# Mutating a minibinder against a bacterial DUF3885 protein

The target is a bacterial protein containing a DUF3885 domain, and the sequence shown may cover just one domain.

Target sequence: MNKDDLDIFNNIPPFGNYFREVYNKKWFRIHSLYNGKRYSDSKIENKEILLRNQTVFNKIMNGEIVGFLTAFDSSLESQNKQWINSLDLHYFTTYDIAEDKDNEYLVDAYYFILNKSKLNDSMILDIAGNDFDGELLFYSLNTGNIFAPYDGGIDLIIENSKELIEHKKYFSKWLSNRKDGL

Starting minibinder, 71 residues: DFLLFIVRLSAAKSLDSRARYYLEAKHAFRQLPAEVREKIKAFYNENLPGLSGSDMKFTAEQLRELLDIIR

Computed backbone of the complex, before any changes:
Amino acid sequence: MNKDDLDIFNNIPPFGNYFREVYNKKWFRIHSLYNGKRYSDSKIENKEILLRNQTVFNKIMNGEIVGFLTAFDSSLESQNKQWINSLDLHYFTTYDIAEDKDNEYLVDAYYFILNKSKLNDSMILDIAGNDFDGELLFYSLNTGNIFAPYDGGIDLIIENSKELIEHKKYFSKWLSNRKDGL
Amino acid sequence: DFLLFIVRLSAAKSLDSRARYYLEAKHAFRQLPAEVREKIKAFYNENLPGLSGSDMKFTAEQLRELLDIIR
């Protein structure tokens, strides 16, 4: 991986909502559960969340994958999660996302290389359950595709226009019923 | 605390403001007692299907309900 392979993130923080807004024409969303149910309350629903996340990831994300983890300065260590502690995190940069010019609001971003062809199940469930204090985003170096899970689903950016159409058709049962796709 | 950041998130217009208040709300949420967190999740399941926190807008009635849960 070359340093300039990640240049897109110099100007756009690795948050799903930023990419959804900037690359709206390449974006679609997968919901975690049927009828847009946000949070699991059963083992069966946990398995559905895992199935959806792993199926979408395996279909869309290939090649060398870079993960981005963004958190408050001190919150990463205090969370004490096995899947976080097992990551080989490298400092990427600090973003200033302040609301106004008079104040700073700094968040640190780290990257890691995903060494496996699947995501950690505990990572998926922690994000889906709002049990992770931060943001996570995966970037495919060879395709430019983005997989950004959140506590209600997954935001996806598909670089290739034909593949975008094909993936939306393939996953049609997991898409939103809303006209705006949210 | 959590309700404060949810109110600010609901009013936020810029990408940076929404990201900031969403992150602050997530942090504050994790500081809440487990029983309170479960009640908030149930409230979200009833009112906010599928939306990212950064996309949320709450009515005054929904904010009042959240306040009652947190008390």

The target's site includes an aromatic and aliphatic patch (F15, Y18, I97, Y105), an acidic stretch from G129 to E135, and a loop from G36 to Y39, with R20 and R29 also exposed to the binder. The binder's second helix covers the patch and the acidic stretch, while its third helix and the following loop meet the rest.

The structures and binding effects described here, however plausible, are only predictions. Each design mutates the current lead, which is initially the starting binder. All mutations are in the binder.

## Design 1: K26R + Y44I + L51A

Q: Judge the K26R + Y44I + L51A variant: does predicted binding drop?

A: No, it holds about steady, and the lead is unchanged. R26 keeps lysine's salt bridge to target E135 and hydrogen bond to the G134 backbone, and also touches N130. I44 rests on target R38 and Y39 as tyrosine did. A51 loses target L182 but keeps its backbone bond to R38, which needs no particular side chain.

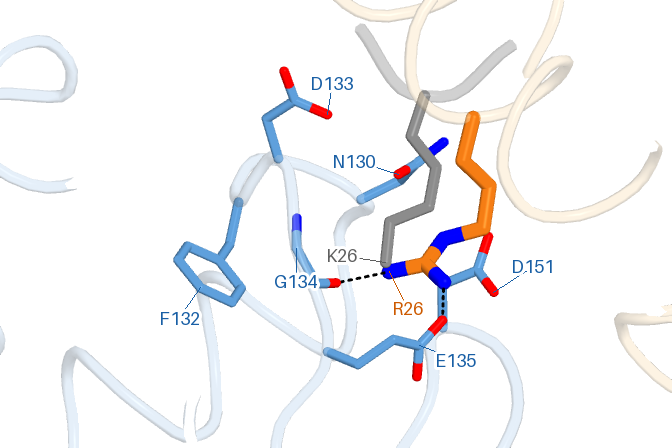
K26R near target N130, G134 and E135, with the old side chain in gray, the new one in orange and target residues in blue. The close-ups each come from a single predicted structure, whose polar contacts are dashed; the text goes by what most predictions agree on, which may be fewer bonds.

## Design 2: K26D + K41T + L51R

Q: Tag the predicted binding of K26D + K41T + L51R: better, worse or tie?

A: Worse, by a wide margin. Binder K26 and K41 formed salt bridges with target E135 and D131, but their replacements make no lasting contact. Aspartate plausibly suits this acidic stretch poorly. The binder adopts a different pose, with R51 meeting target D73 and Y105.

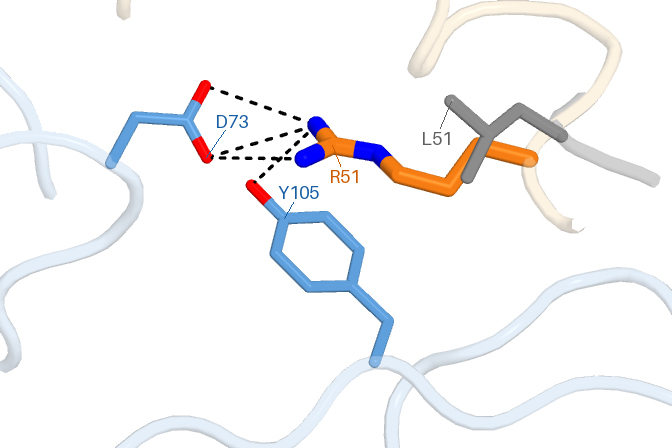
L51R near target D73 and Y105, with the old binder laid onto the new pose.

## Design 3: N45I + D55W

Q: If the current lead acquires N45I + D55W, which way is binding expected to move?

A: Sharply downward, and the binder can no longer be placed reliably. Binder N45 hydrogen-bonded to the backbone of target R38 and Y39, and D55 paired with target R20 and R29. Neither hydrophobic side chain can reproduce those polar links.

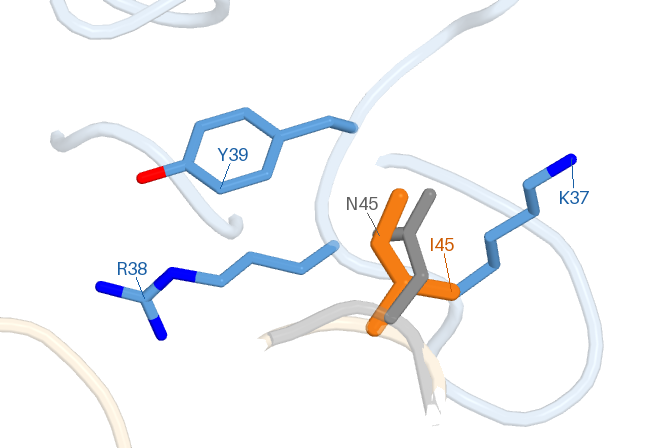
N45I near target K37, R38 and Y39, with the variant laid onto the earlier pose.

## Design 4: R20M + K41M + Y44F

Q: Does R20M + K41M + Y44F leave predicted binding better or worse than the current lead's?

A: Neither; it looks about equal, so the lead stays. M20 keeps target I97 and Y105 and adds E99. M41 and F44 both stay against target Y39, though M41 gives up lysine's bonds to G129 and D131. Those bonds appear dispensable here, perhaps offset by a new salt bridge from binder R30 to target D133.

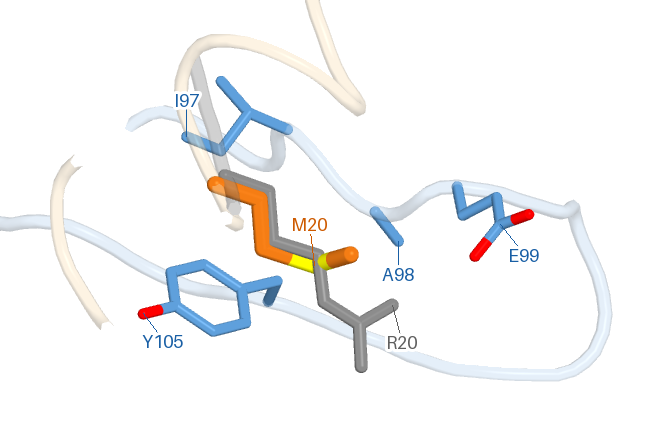
R20M near target I97, E99 and Y105.

## Design 5: R20K + M56E

Q: Judge R20K + M56E: does predicted binding fall?

A: No, it climbs, and this becomes the current lead. K20 lies on target I97 and Y105, as arginine did. Binder M56 only grazed target R38, whereas E56 forms a salt bridge with it. That charge pairing is the likelier source of the gain, although it is not tested alone.

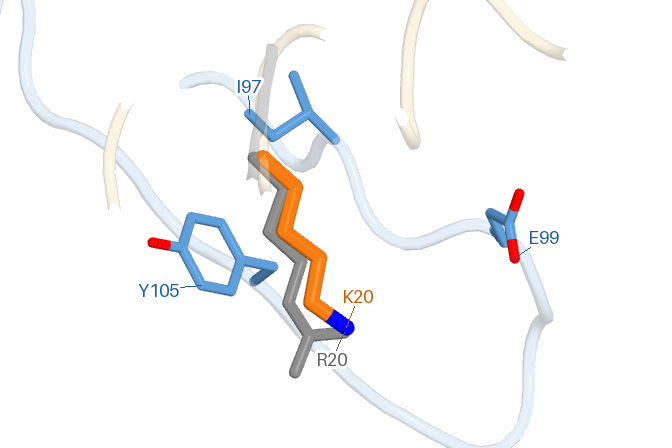
R20K near target I97, E99 and Y105.

## Design 6: A19M + S54Y

Q: Is A19M + S54Y predicted to be better, worse or tied?

A: Better, and both mutations carry forward. Binder A19 touched target F15 and Y18, and the longer methionine also reaches I97 and E135, probably filling the patch more completely. Y54 sits against target N17, as serine did.

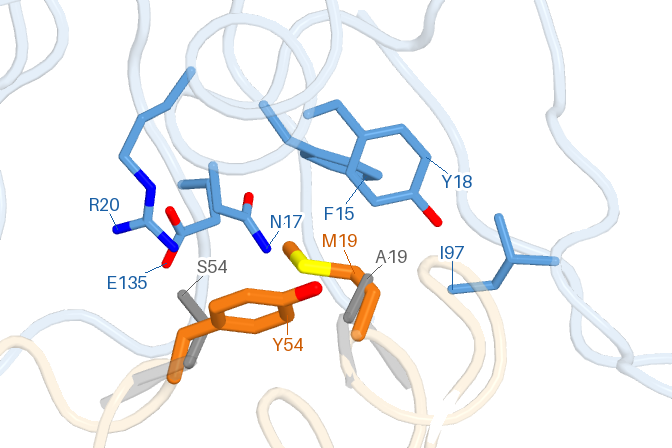
A19M and S54Y near target F15, N17, Y18, I97 and E135.

## Design 7: M19A + L51D

Q: Suppose the current lead takes on M19A + L51D. Where does predicted binding go?

A: Downward. Returning to alanine gives up target I97 and E135, consistent with methionine having helped. D51 gains a salt bridge to target R38 but loses leucine's backbone bond to it and its contacts with R178 and L182. Either mutation could contribute.

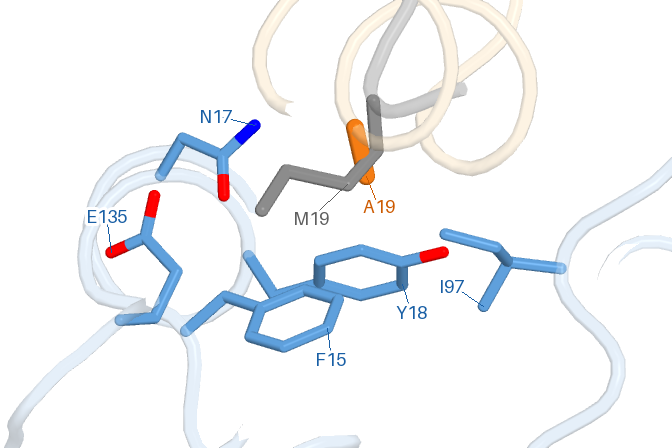
M19A near target F15, Y18, I97 and E135.

## Design 8: S17Q + L23W + K41F

Q: Tell me whether S17Q + L23W + K41F is expected to bind better or worse.

A: Worse. Binder L23 touched target F72, and tryptophan extends to F15, T70, V107 and E135. However, binder Y22 loses its hydrogen bond to target E135, Q17 leaves E99, and F41 loses lysine's bond to G129. The broader contact evidently does not compensate.

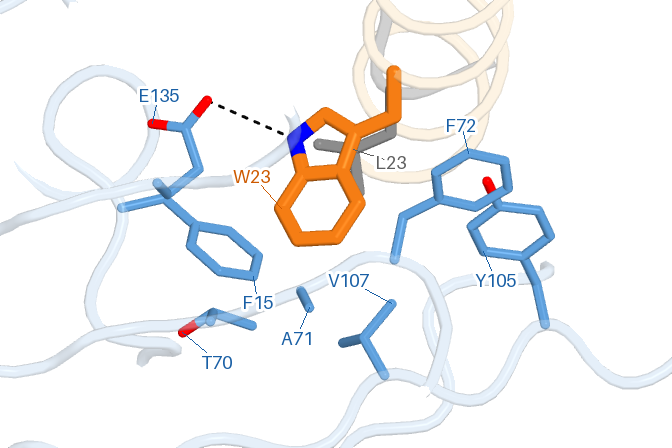
L23W near target F15, T70, F72, V107 and E135.

## Design 9: L23V + K41T + L51E

Q: Judge L23V + K41T + L51E: does modelled binding drop?

A: Yes, steeply. V23 keeps target F72 and adds Y105, while T41 keeps Y39 but loses the G129 bond. E51 trades contact with target L182 for a salt bridge to R178. Binder K26 also loses its salt bridge to target E135, so the damage may extend beyond the mutated positions.

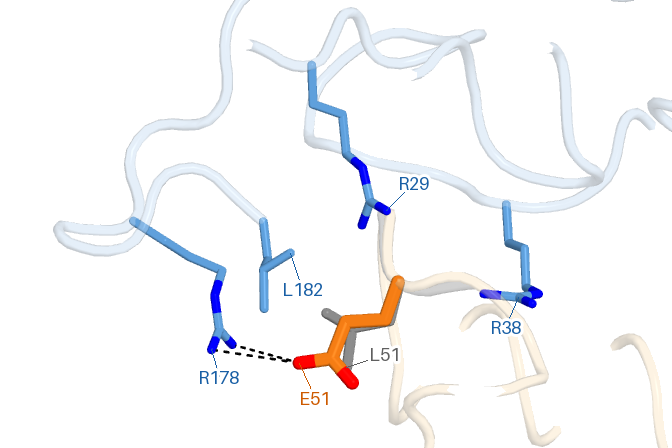
L51E near target R29, R38, R178 and L182.

## Design 10: S14P + E24Q + R30K

Q: Better, worse or tie: what is the prediction for S14P + E24Q + R30K?

A: Worse. Q24 keeps target Y105, while K30 moves from target D133 to D131 and lies near the like-charged K81. Binder S14 hardly touched the target, and P14 makes no lasting contact. Proline may disturb the start of the second helix, since binder L15 loses its backbone bond to target Y18.

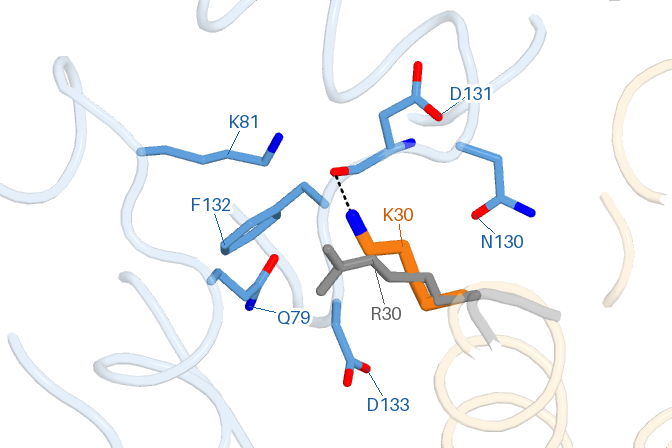
R30K near target K81, D131 and D133.

## Design 11: K20E + F29P + Y44E

Q: If the current lead gains K20E + F29P + Y44E, which way would predicted binding move?

A: Far downward, with a shifted pose. Binder K20 rested on target Y105, but E20 sits near the negative E99. E44 pairs with target R38 yet approaches the negative D151. P29 keeps target N130 and adds F132 and D133, but proline lacks the backbone hydrogen a helix needs. Repulsion and helix strain are both plausible causes.

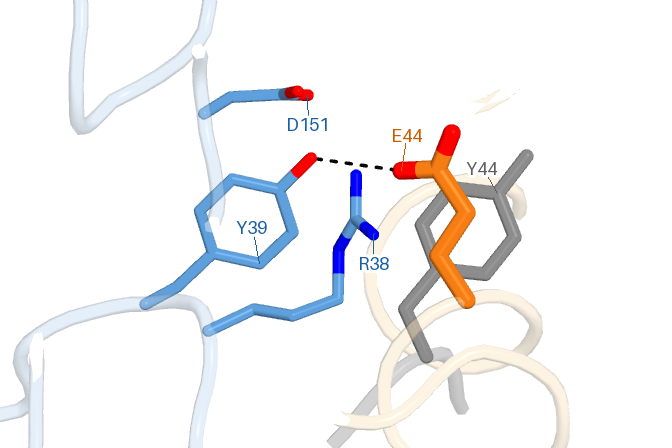
Y44E near target R38, Y39 and D151.

## Design 12: K13D + L15I + Y44R

Q: Does K13D + L15I + Y44R leave predicted binding better or worse?

A: Better, making this the current lead. Position 13 makes no lasting contact before or after, and I15 keeps target Y18 and E21 but loses a backbone bond. R44 still lies on target R38 and Y39, despite sharing R38's charge. Binder K41 regains its salt bridge to target D131, but otherwise the contacts explain little.

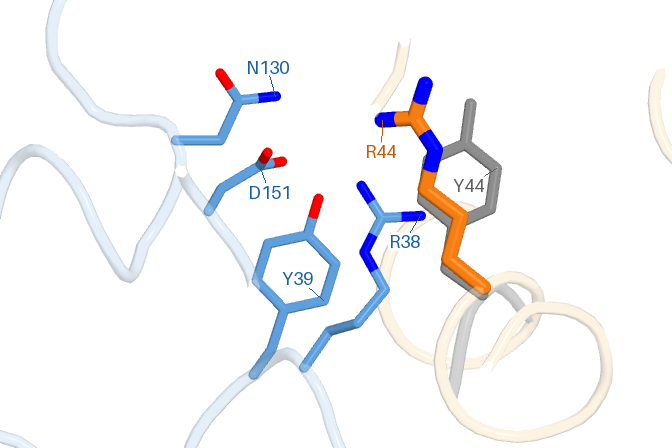
Y44R near target R38, Y39, N130 and D151.

## Design 13: K26T + R30L + L51F

Q: Judge K26T + R30L + L51F: does predicted binding decline?

A: No, it stays about level, and the lead is retained. T26 loses the bonds to target G134 and E135. L30 still touches target D131 and D133, shedding both arginine's bonds to D131 and its like-charge approach to K81. F51 keeps target L182 and adds R178. Relieved repulsion and extra packing may balance the lost polar links.

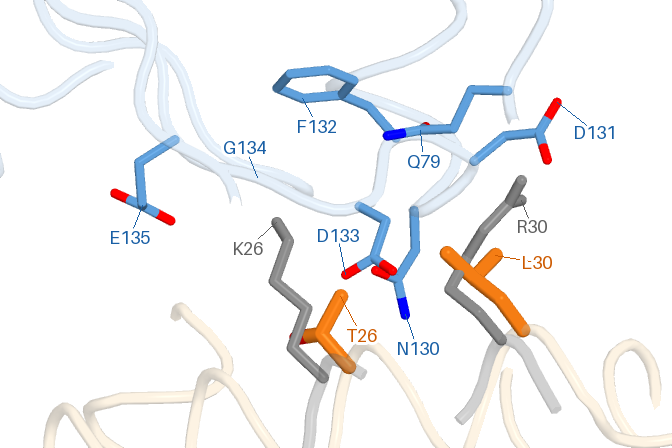
R30L and K26T near target D131, D133, G134 and E135.

## Design 14: S17Q + E24W + R44I

Q: Tag S17Q + E24W + R44I by predicted binding: better, worse or tie?

A: Worse. Binder E24 touched target Y105, and W24 adds F72 and I97. Q17 only brushes target E99, while I44 keeps R38 and Y39. The pose shifts, breaking binder D16's bond to target Y18 and M19's contact with F15. Tryptophan's bulk may be displacing the helix.

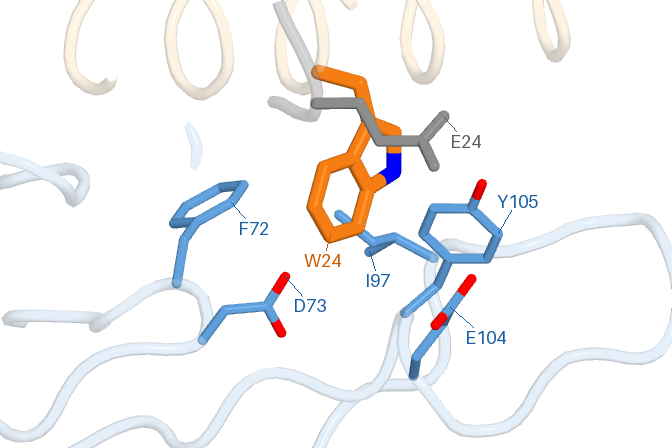
E24W near target F72, I97 and Y105.

## Design 15: M19R + F29P

Q: Were the current lead to acquire M19R + F29P, where would predicted binding head?

A: A long way downward. R19 leaves methionine's partners, target F15 and I97, and lies on Y18 and E21. P29 loses phenylalanine's contact with target N130. A charge probably fits the hydrophobic patch poorly, and proline may again distort the helix.

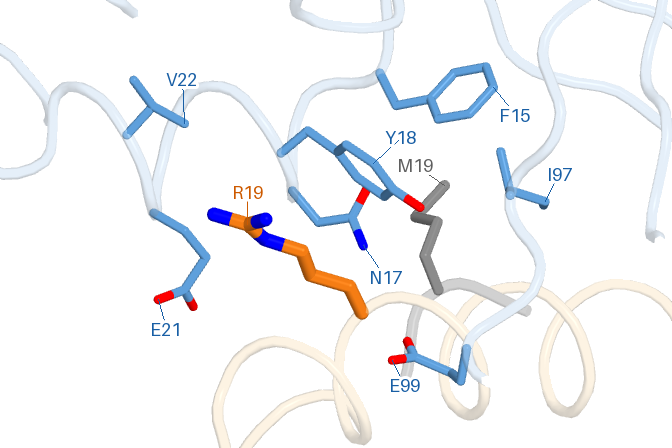
M19R near target F15, Y18, E21 and I97.

## Design 16: K26T + K41A

Q: Tell me whether K26T + K41A is predicted to bind better or worse than the current lead.

A: Worse. T26 again loses target G134 and E135, and A41 keeps Y39 but loses G129 and D131. K26T appeared in one tie and K41M in another, so the cost may come from shortening position 41 or from removing both lysines together.

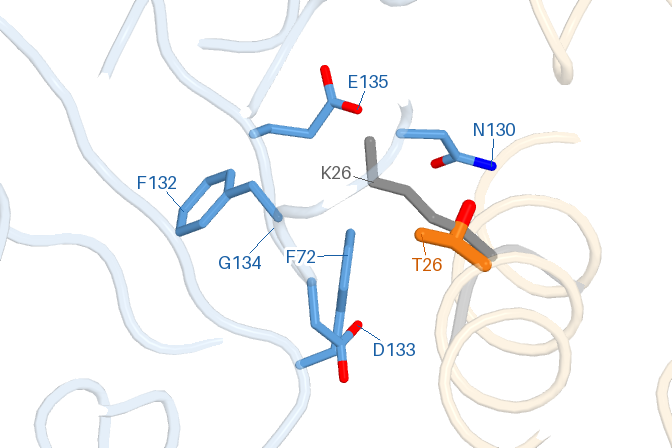
K26T near target N130, D133, G134 and E135.

## Design 17: N45F + D55S

Q: Judge N45F + D55S: does predicted binding drop?

A: Yes, heavily. The pose shifts, and neither new residue keeps a stable contact. Binder N45's bonds to the target's R38 and Y39 backbone disappear, as do D55's salt bridges to target R20 and R29. As in design 3, at least one of these positions seems to anchor the binder.

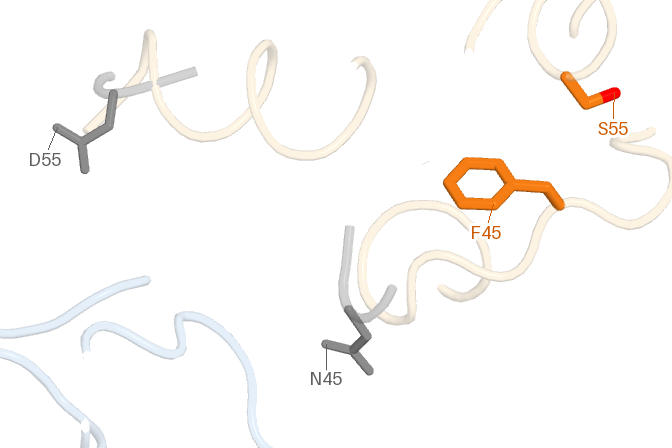
N45F and D55S, with the old binder laid onto the new pose and no target residue close enough to draw.

## Design 18: L3Y + H27S + L48F

Q: Is the prediction for L3Y + H27S + L48F better, worse or a tie?

A: Better, and it becomes the current lead. S27 keeps histidine's hydrogen bond to target D133 while giving up contact with F72. Position 3 has no lasting target contact, and position 48 only skims target R38, before and after. The contacts do not explain the gain, which might come from packing within the binder.

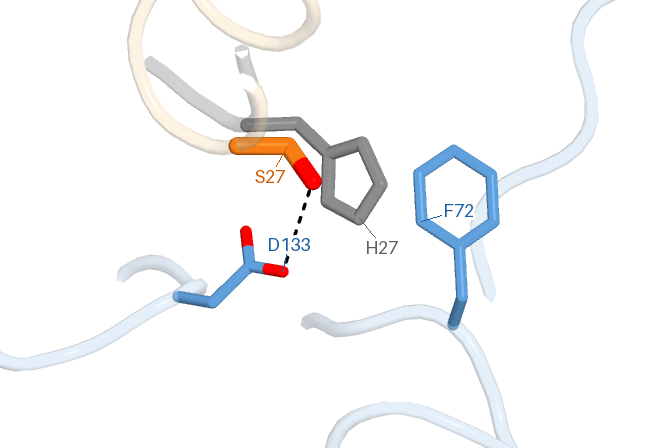
H27S near target F72 and D133.

## The best design

Design 18 is the best overall, with a confidently modelled interface and far better predicted binding than the start. It carries L3Y + K13D + L15I + A19M + R20K + H27S + Y44R + L48F + S54Y + M56E.

Final sequence: DFYLFIVRLSAADSIDSRMKYYLEAKSAFRQLPAEVREKIKAFRNENFPGLSGYDEKFTAEQLRELLDIIR

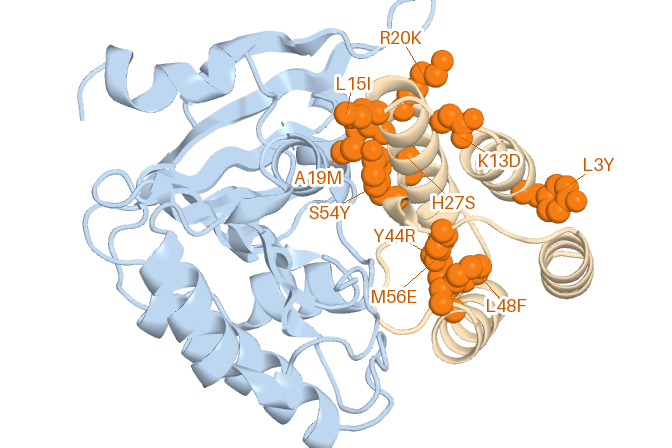
The final complex, with the target in pale blue, the binder in pale orange and side chains that differ from the start as orange spheres.

## What this target wants from a binder

No mutation is tested alone, so these preferences are inferred from combinations.

On the second helix, the predictions favor methionine at binder position 19, against target F15, Y18 and I97, and lysine at 20, against Y105. Along the acidic stretch, the best design uses K26 for target E135, a small hydrogen-bonding residue at 27 for D133, and R30 for D131, although the charges at 26 and 30 can be traded away in a tie.

Further along, the predictions favor a long, flexible side chain at binder position 41 and an uncharged one at 51. They favor keeping N45 for the backbone of target R38 and Y39, D55 for target R20 and R29, and E56 for target R38. Binder position 44 tolerates several side chains, with arginine in the best design.

They disfavor replacing binder N45 and D55 together, proline at 14 or 29, acidic residues at 20, 26 or 44, arginine at 19, and tryptophan at 23 or 24. A new salt bridge or a broader contact does not by itself improve predicted binding.